Client: The target is a DUF3830 family protein from Jiangella.

Target sequence: MTQKRIRLESGGVAAEALLLEENAPKATAALWEMLAEPIERKLISAKWSGDVGVLHPGEGPLRDVAELENPVTSIYPGAVVMRPRGSEILIGYGVGEYRWAVGVDYTTRLAKIVTNRTEFLSVVARTADQGPSTITVGRV

Starting minibinder: MDILDILDEILYDLEMQKNKVTKKIKEAGGYTDPELIKELAITEGKMAIVKDLMTYFAKLAMANQ

This is the structural model for those sequences.
């Protein structure tokens, strides 16, 4: 089967990410459903987690995905990870870890960037220095 | 395939290995088995060097853009 891809666009730069449907079936299905129409969100720096940008999906199908799938503690260049119930989606432009005050916690790795990676990650990196930007997410 | 793709695969495999060891530690009732503790430490050490390499190559790629 052909794996589904999503389009990420910010700052005039677009990339595609491959949904890791076998490894995170519920999270990827819920994200795909949410993207029946493209969404537009604020992309901000999550410096407390390292070289990571974050967007907040808001209300929608991801709220129903409480289970950790494909669990990882690391965030790395091109990784797309999600907290339970879609409270945050995080995109690594370098290496990071999701951290609580007392330790490291898990996220669901649900996608990875497969086109235009370096160029798009440079856009995400700019949020640390230039402040929030807008990201559009849609189906390919 | 570039070096970040290769390192991504290695780190992911190590993360899965860490998860398996962590599960065994939980099943043993905590940090009671010295061989599991050693295995966890070794796995985390391997992950640390892979993360350092990913940081280096990601920064290099962005600087050369």
């Amino acid at each position: 089967m052909t794996q589904k891809r999503i389009r990420l666009e910010s700052g005039g730069v677009a990339a595609e990410a491959l949904l890791l449907e076998e490894n995170a079936p519920k999270a990827t299905a819920a994200l795909w459903e949410m993207l029946a129409e493209p969404i537009e969100r604020k992309l901000i720096s999550a410096k407390w987690s390292g070289d990571v940008g974050v967007l907040h999906p808001g209300e929608g199908p991801l709220r129903d995905v409480a289970e950790l799938e494909n669990p990882v503690t690391s965030i790395y260049p091109g990784a797309v990870v999600m907290r339970p119930r879609g409270s945050e989606i995080l995109i690594g432009y370098g290496v990071g870890e999701y951290r609580w005050a007392v330790g490291v916690d898990y996220t669901t790795r649900l996608a990875k960037i497969v086109t235009n990676r370096t160029e798009f990650l440079s856009v995400v990196a700019r949020t640390a220095d230039q402040g929030p930007s807008t990201i559009t997410v849609g189906r390919v | 395939m570039d070096i970040l793709d290769i390192l991504d695969e290695i780190l992911y495999d190590l993360e899965m290995q860490k998860n398996k060891v962590t599960k065994k530690i939980k099943e043993a009732g905590g940090y009671t088995d010295p061989e599991l503790i050693k295995e966890l430490a070794i796995t985390e050490g391997k992950m640390a060097i892979v993360k350092d390499l990913m940081t280096y190559f990601a920064k290099l790629a962005m600087a050369n853009q």

Consultant: Every structure and binding outcome here is predicted, not measured.

Client: Does T55S in the binder reduce predicted binding to the target?

Consultant: No, it increases predicted binding. On binder helix 2, threonine only grazes target V95, whereas serine settles against it, perhaps because losing a methyl group allows a closer fit. This mutant becomes the parent sequence, which substitutions build on until another improves on it.

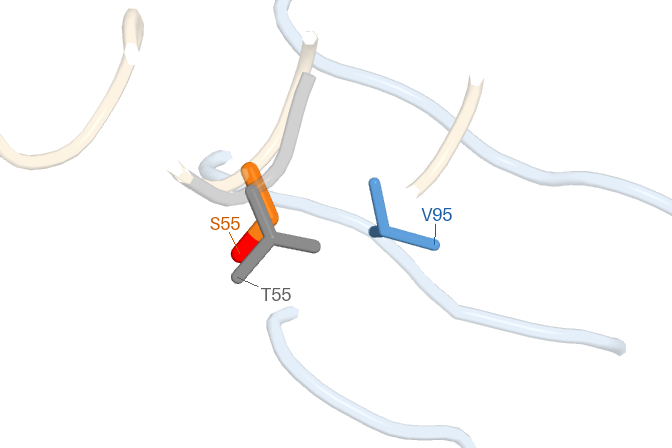
T55S beside target V95, with the old side chain gray, the new one orange and target residues blue. These views use one predicted model apiece and draw its polar contacts as dashes; the description keeps to bonds found in a majority of the models.

Client: Could M47Q boost affinity for the target?

Consultant: No, it is predicted to weaken binding. Methionine on helix 2 brushes target S74, while glutamine finds no lasting partner. Binder S55 also loses target V95, which may explain the cost.

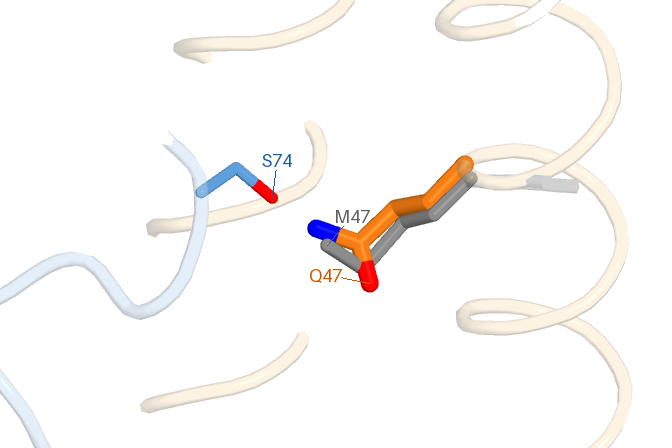
M47Q beside target S74.

Client: Which way does M62F shift affinity?

Consultant: Downward; predicted affinity drops. This helix 2 position keeps target L121 and trades S122 for Y93, while binder A58 leaves target P77. The rigid ring may be too bulky to let the helix seat well.

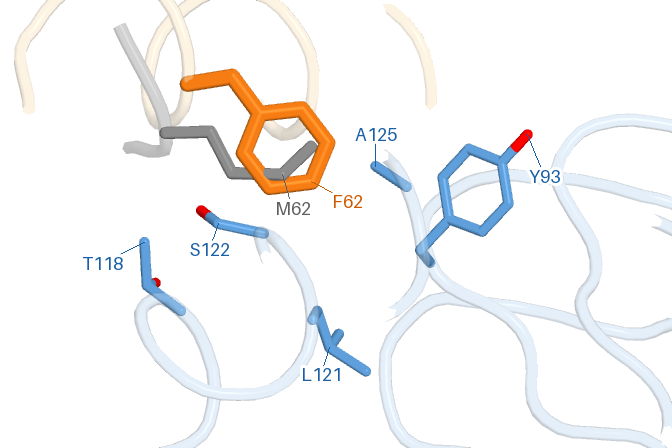
M62F among target Y93, L121 and S122.

Client: Does N19M/M47Y reduce modelled binding?

Consultant: Yes, predicted binding falls sharply, and no reliable pose emerges. On helix 1, methionine cannot reproduce the hydrogen bonds from binder N19 to target Y106 and the P71 backbone. However, tyrosine also adds bulk near target S74, so either substitution could be responsible.

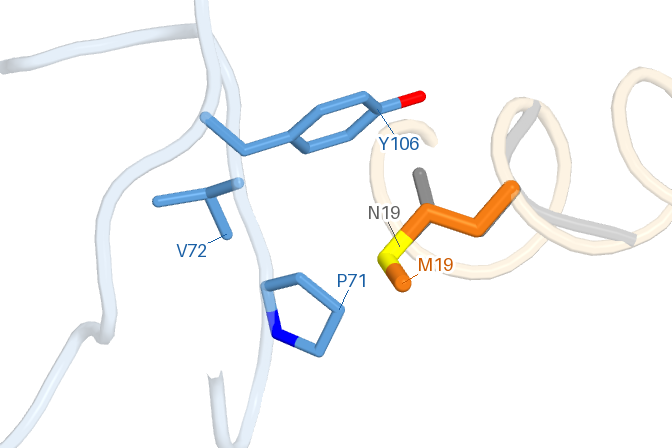
N19M laid onto the parent's pose, near target P71, V72 and Y106.

Client: Could K18F strengthen binding?

Consultant: No, predicted binding stays level, so lysine remains. Its hydrogen bond from helix 1 to target T73 gives way to ring contacts with T73 and V104. Binder E15 gains packing against target T73 but loses its bond to S74, and binder S55 leaves target V95. Gains and losses may cancel.

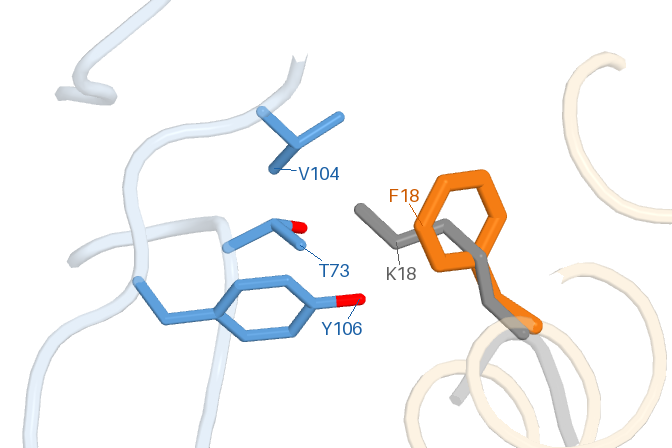
K18F near target T73, V104 and Y106.

Client: Predict the direction in which L11A/M62I shifts affinity.

Consultant: Upward; affinity is expected to rise, and this becomes the parent sequence. Alanine on helix 1 still meets target Y76, which now also hydrogen-bonds to binder E15 and touches binder K51. Isoleucine reaches target Y93 while keeping L121 and S122. Extra room around Y76 and a better hydrophobic fit are both plausible, but neither substitution is tested alone.

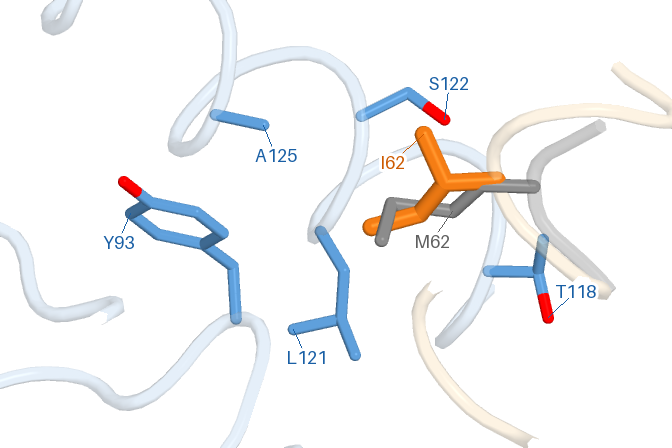
M62I among target Y93, L121 and S122.

Client: Does M54Y weaken binding?

Consultant: Yes, predicted binding is far weaker, with no dependable pose. Methionine on helix 2 lies against target Y76 and P77, where there may be too little room for a stiff ring with a polar tip.

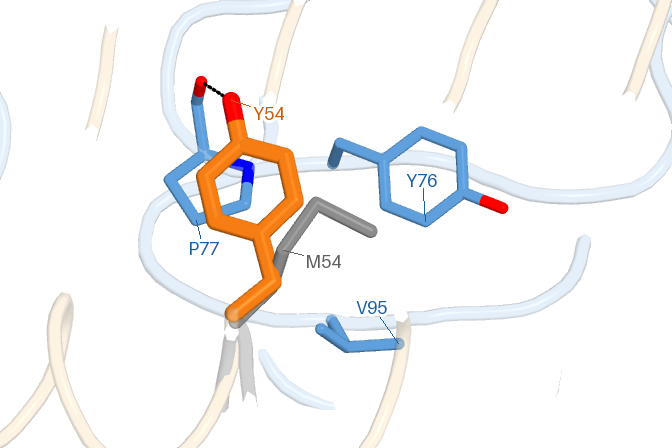
M54Y near target Y76, P77 and V95.

Client: Could K59L boost affinity?

Consultant: No, modelled binding holds level, and the substitution is not kept. Either side chain only skims target D51 from helix 2, suggesting this position contributes little.

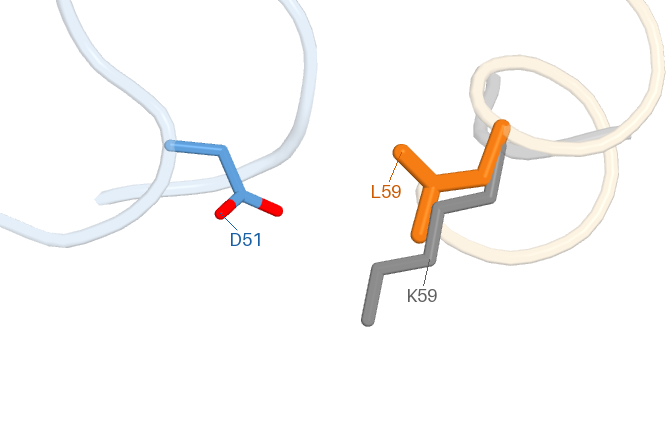
K59L beside target D51.

Client: Where does E15H take affinity?

Consultant: Steeply downward in the prediction. Glutamate on helix 1 hydrogen-bonds to target Y76 and to both the side chain and backbone of T73. Histidine retains only the contact with target V72, and binder K18 loses its bond to T73 too. The ring apparently cannot replace a carboxylate that accepts hydrogen bonds from several directions.

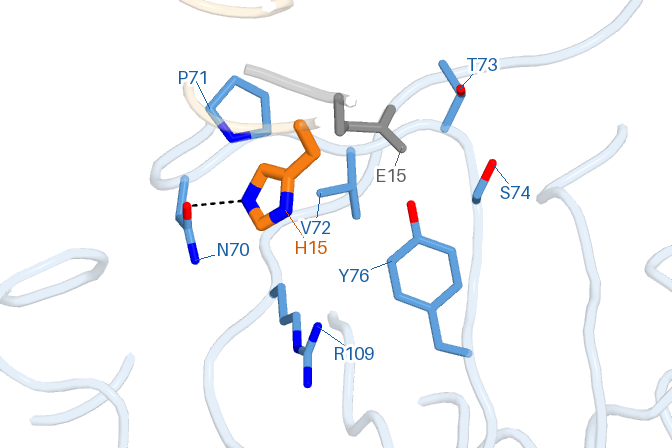
E15H near target V72, T73 and Y76.

Client: Does D2Q/M54I reduce predicted binding?

Consultant: Yes, computed binding drops greatly. Neutral glutamine in the binder's opening loop forfeits the salt bridge to target R117, which binder L4 also leaves. Isoleucine keeps target Y76 and P77 and adds V95, while binder S55 loses that contact. Lost charge, altered packing or both could be to blame.

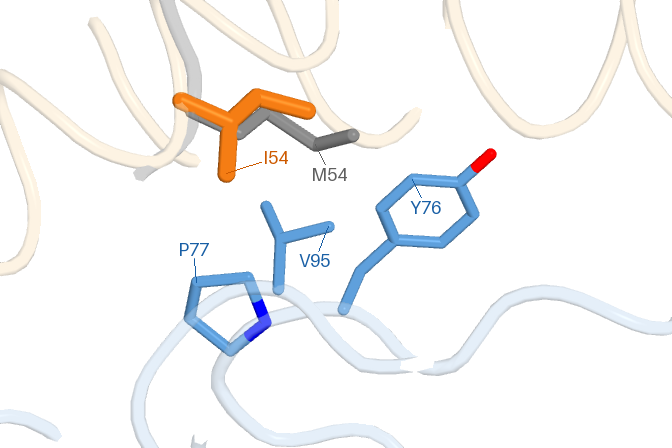
M54I near target Y76, P77 and V95.

Client: Could A11Q improve binding?

Consultant: No, binding is expected to weaken. Glutamine touches target Y76 as alanine does, but binder K51 loses its contact with that ring. The longer, polar side chain may disturb the fit around it.

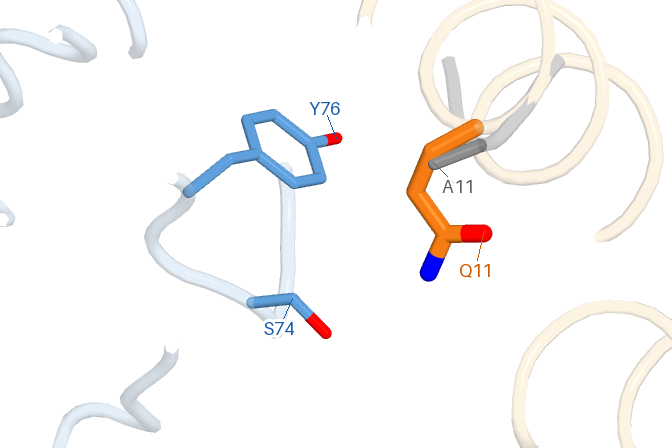
A11Q beside target S74 and Y76.

Client: Predict how L4V shifts affinity.

Consultant: Downward; affinity is expected to drop. Valine, early in helix 1, keeps target R117 and adds P77. Farther away, binder K59 gains a salt bridge to target D51, while binder I62 loses target Y93. These mixed changes do not clearly explain the decline.

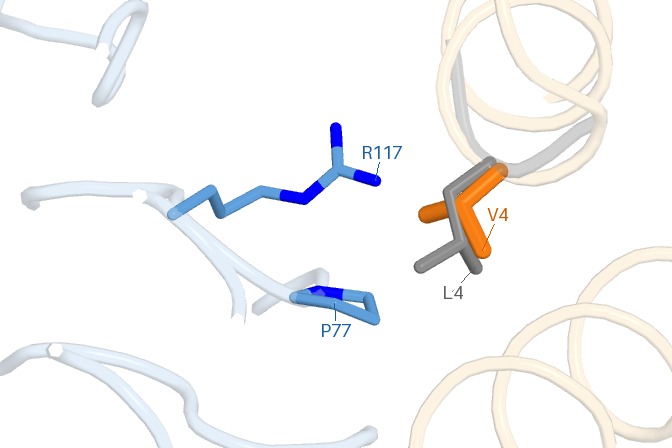
L4V near target P77 and R117.

Client: Does I62K reduce modelled binding?

Consultant: Yes, it lowers predicted binding. Isoleucine nestles against target Y93, L121 and S122, whereas lysine makes only glancing contact with T118, S122 and A125. A charged tip probably suits this largely hydrophobic patch poorly.

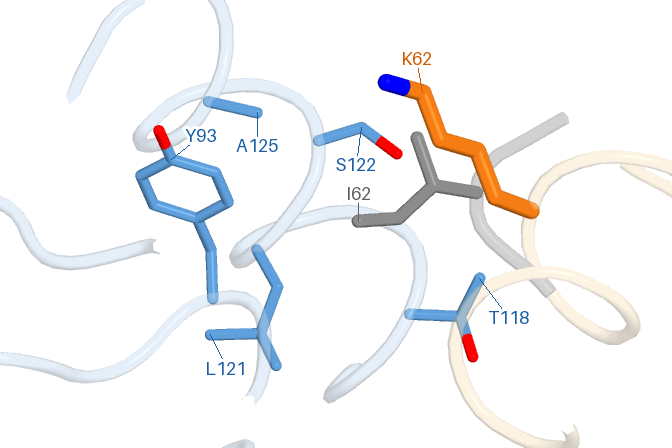
I62K among target Y93, T118, L121, S122 and A125.

Client: Could D2K raise affinity?

Consultant: No, computed affinity falls. Lysine finds no stable partner, and target R117 loses both this salt bridge and its contact with binder L4. Glutamine here shows the same losses, suggesting that the missing negative charge matters, beyond any repulsion.

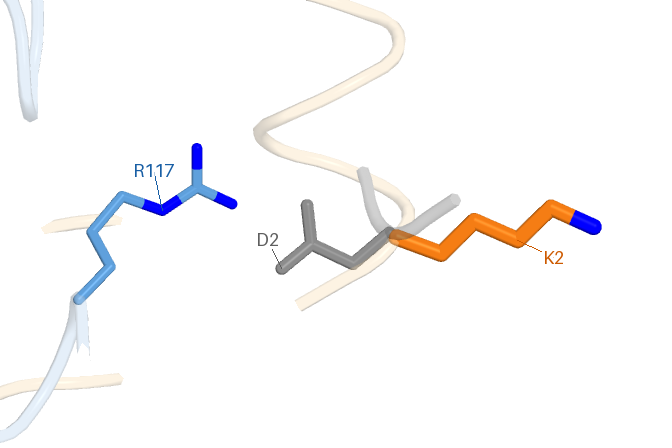
D2K beside target R117.

Client: In which direction does K51Y move affinity?

Consultant: Downward; predicted affinity plunges, and the pose becomes uncertain. In the parent, this helix 2 lysine hydrogen-bonds to target S74, lies along Y76 and V95, and forms a salt bridge with E97. Tyrosine presumably cannot match that combination of a slender chain and a positive tip.

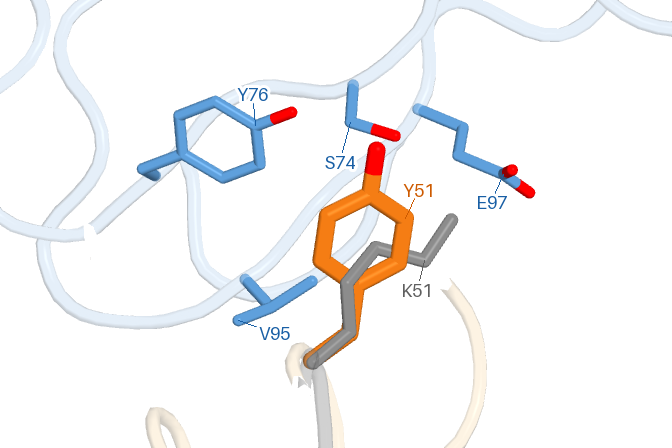
K51Y laid onto the parent's pose, near target S74, Y76, V95 and E97.

Client: Does D8N/E15P weaken binding?

Consultant: Yes, severely, according to the prediction. Asparagine on helix 1 swaps a salt bridge with target R109 for a hydrogen bond to the P77 backbone. Proline loses all of glutamate's contacts with target V72, T73 and Y76, and may distort the helix. The E15H result makes proline a suspect, though D8N could contribute.

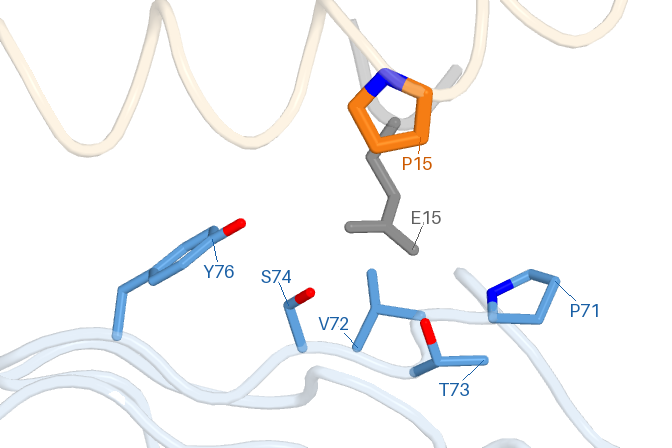
E15P near target V72, T73 and Y76.

Client: Could A11E boost binding?

Consultant: No, predicted binding falls greatly, leaving no trustworthy pose. Alanine fits against target Y76, and glutamate would bring both bulk and charge there, near the acidic binder E15. That charge may be why it fares worse than glutamine.

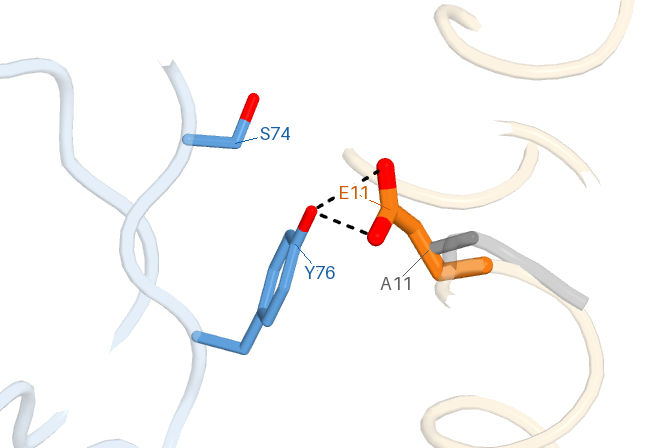
A11E beside target S74 and Y76.

Client: Predict how K18F shifts affinity in the current parent sequence.

Consultant: Upward; predicted affinity rises, and the substitution is kept. Phenylalanine again replaces a hydrogen bond to target T73 with packing. This time, binder E15 gains close contact with target T73 and Y76, plus a hydrogen bond to the S74 backbone. K18F is neutral without L11A/M62I, so its benefit appears to depend on that background.

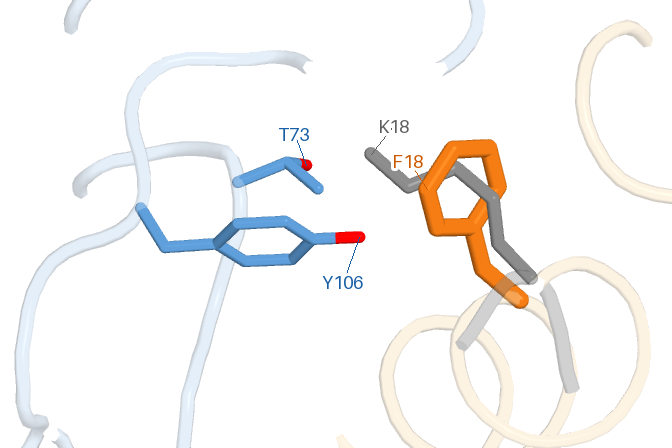
K18F near target T73 and Y106.

Client: Which design comes out best overall?

Consultant: The one carrying L11A/K18F/T55S/M62I, which is predicted to bind far better than the start and has a confidently modelled interface.

Final sequence: MDILDILDEIAYDLEMQFNKVTKKIKEAGGYTDPELIKELAITEGKMAIVKDLMSYFAKLAIANQ

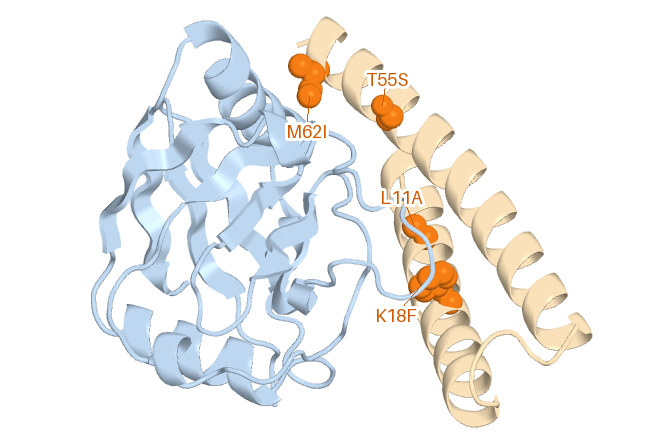
The final complex, with the target pale blue, the binder pale orange and the L11A/K18F/T55S/M62I side chains as orange spheres.

Client: What does this target want from a binder?

Consultant: The predictions favor a close fit around the target stretch from N70 to P77. On binder helix 1, that means glutamate at 15 for its hydrogen bonds, flanked by the polar contacts of Y12 and N19, with a small alanine at 11 and, in this background, phenylalanine at 18. On helix 2, they favor flexible K51 and M54, small S55, and retaining M47.

Toward the ends, they favor isoleucine at binder position 62 against target Y93 and L121, and acidic D2 with hydrophobic L4 against target R117. Binder D5 and D8 also pair with target arginines, though neither is tested alone.

They disfavor aromatic rings at binder positions 51, 54 and 62, longer polar or acidic side chains at 11, lysine at 2 or 62, and substitutions that break the hydrogen bonds of E15.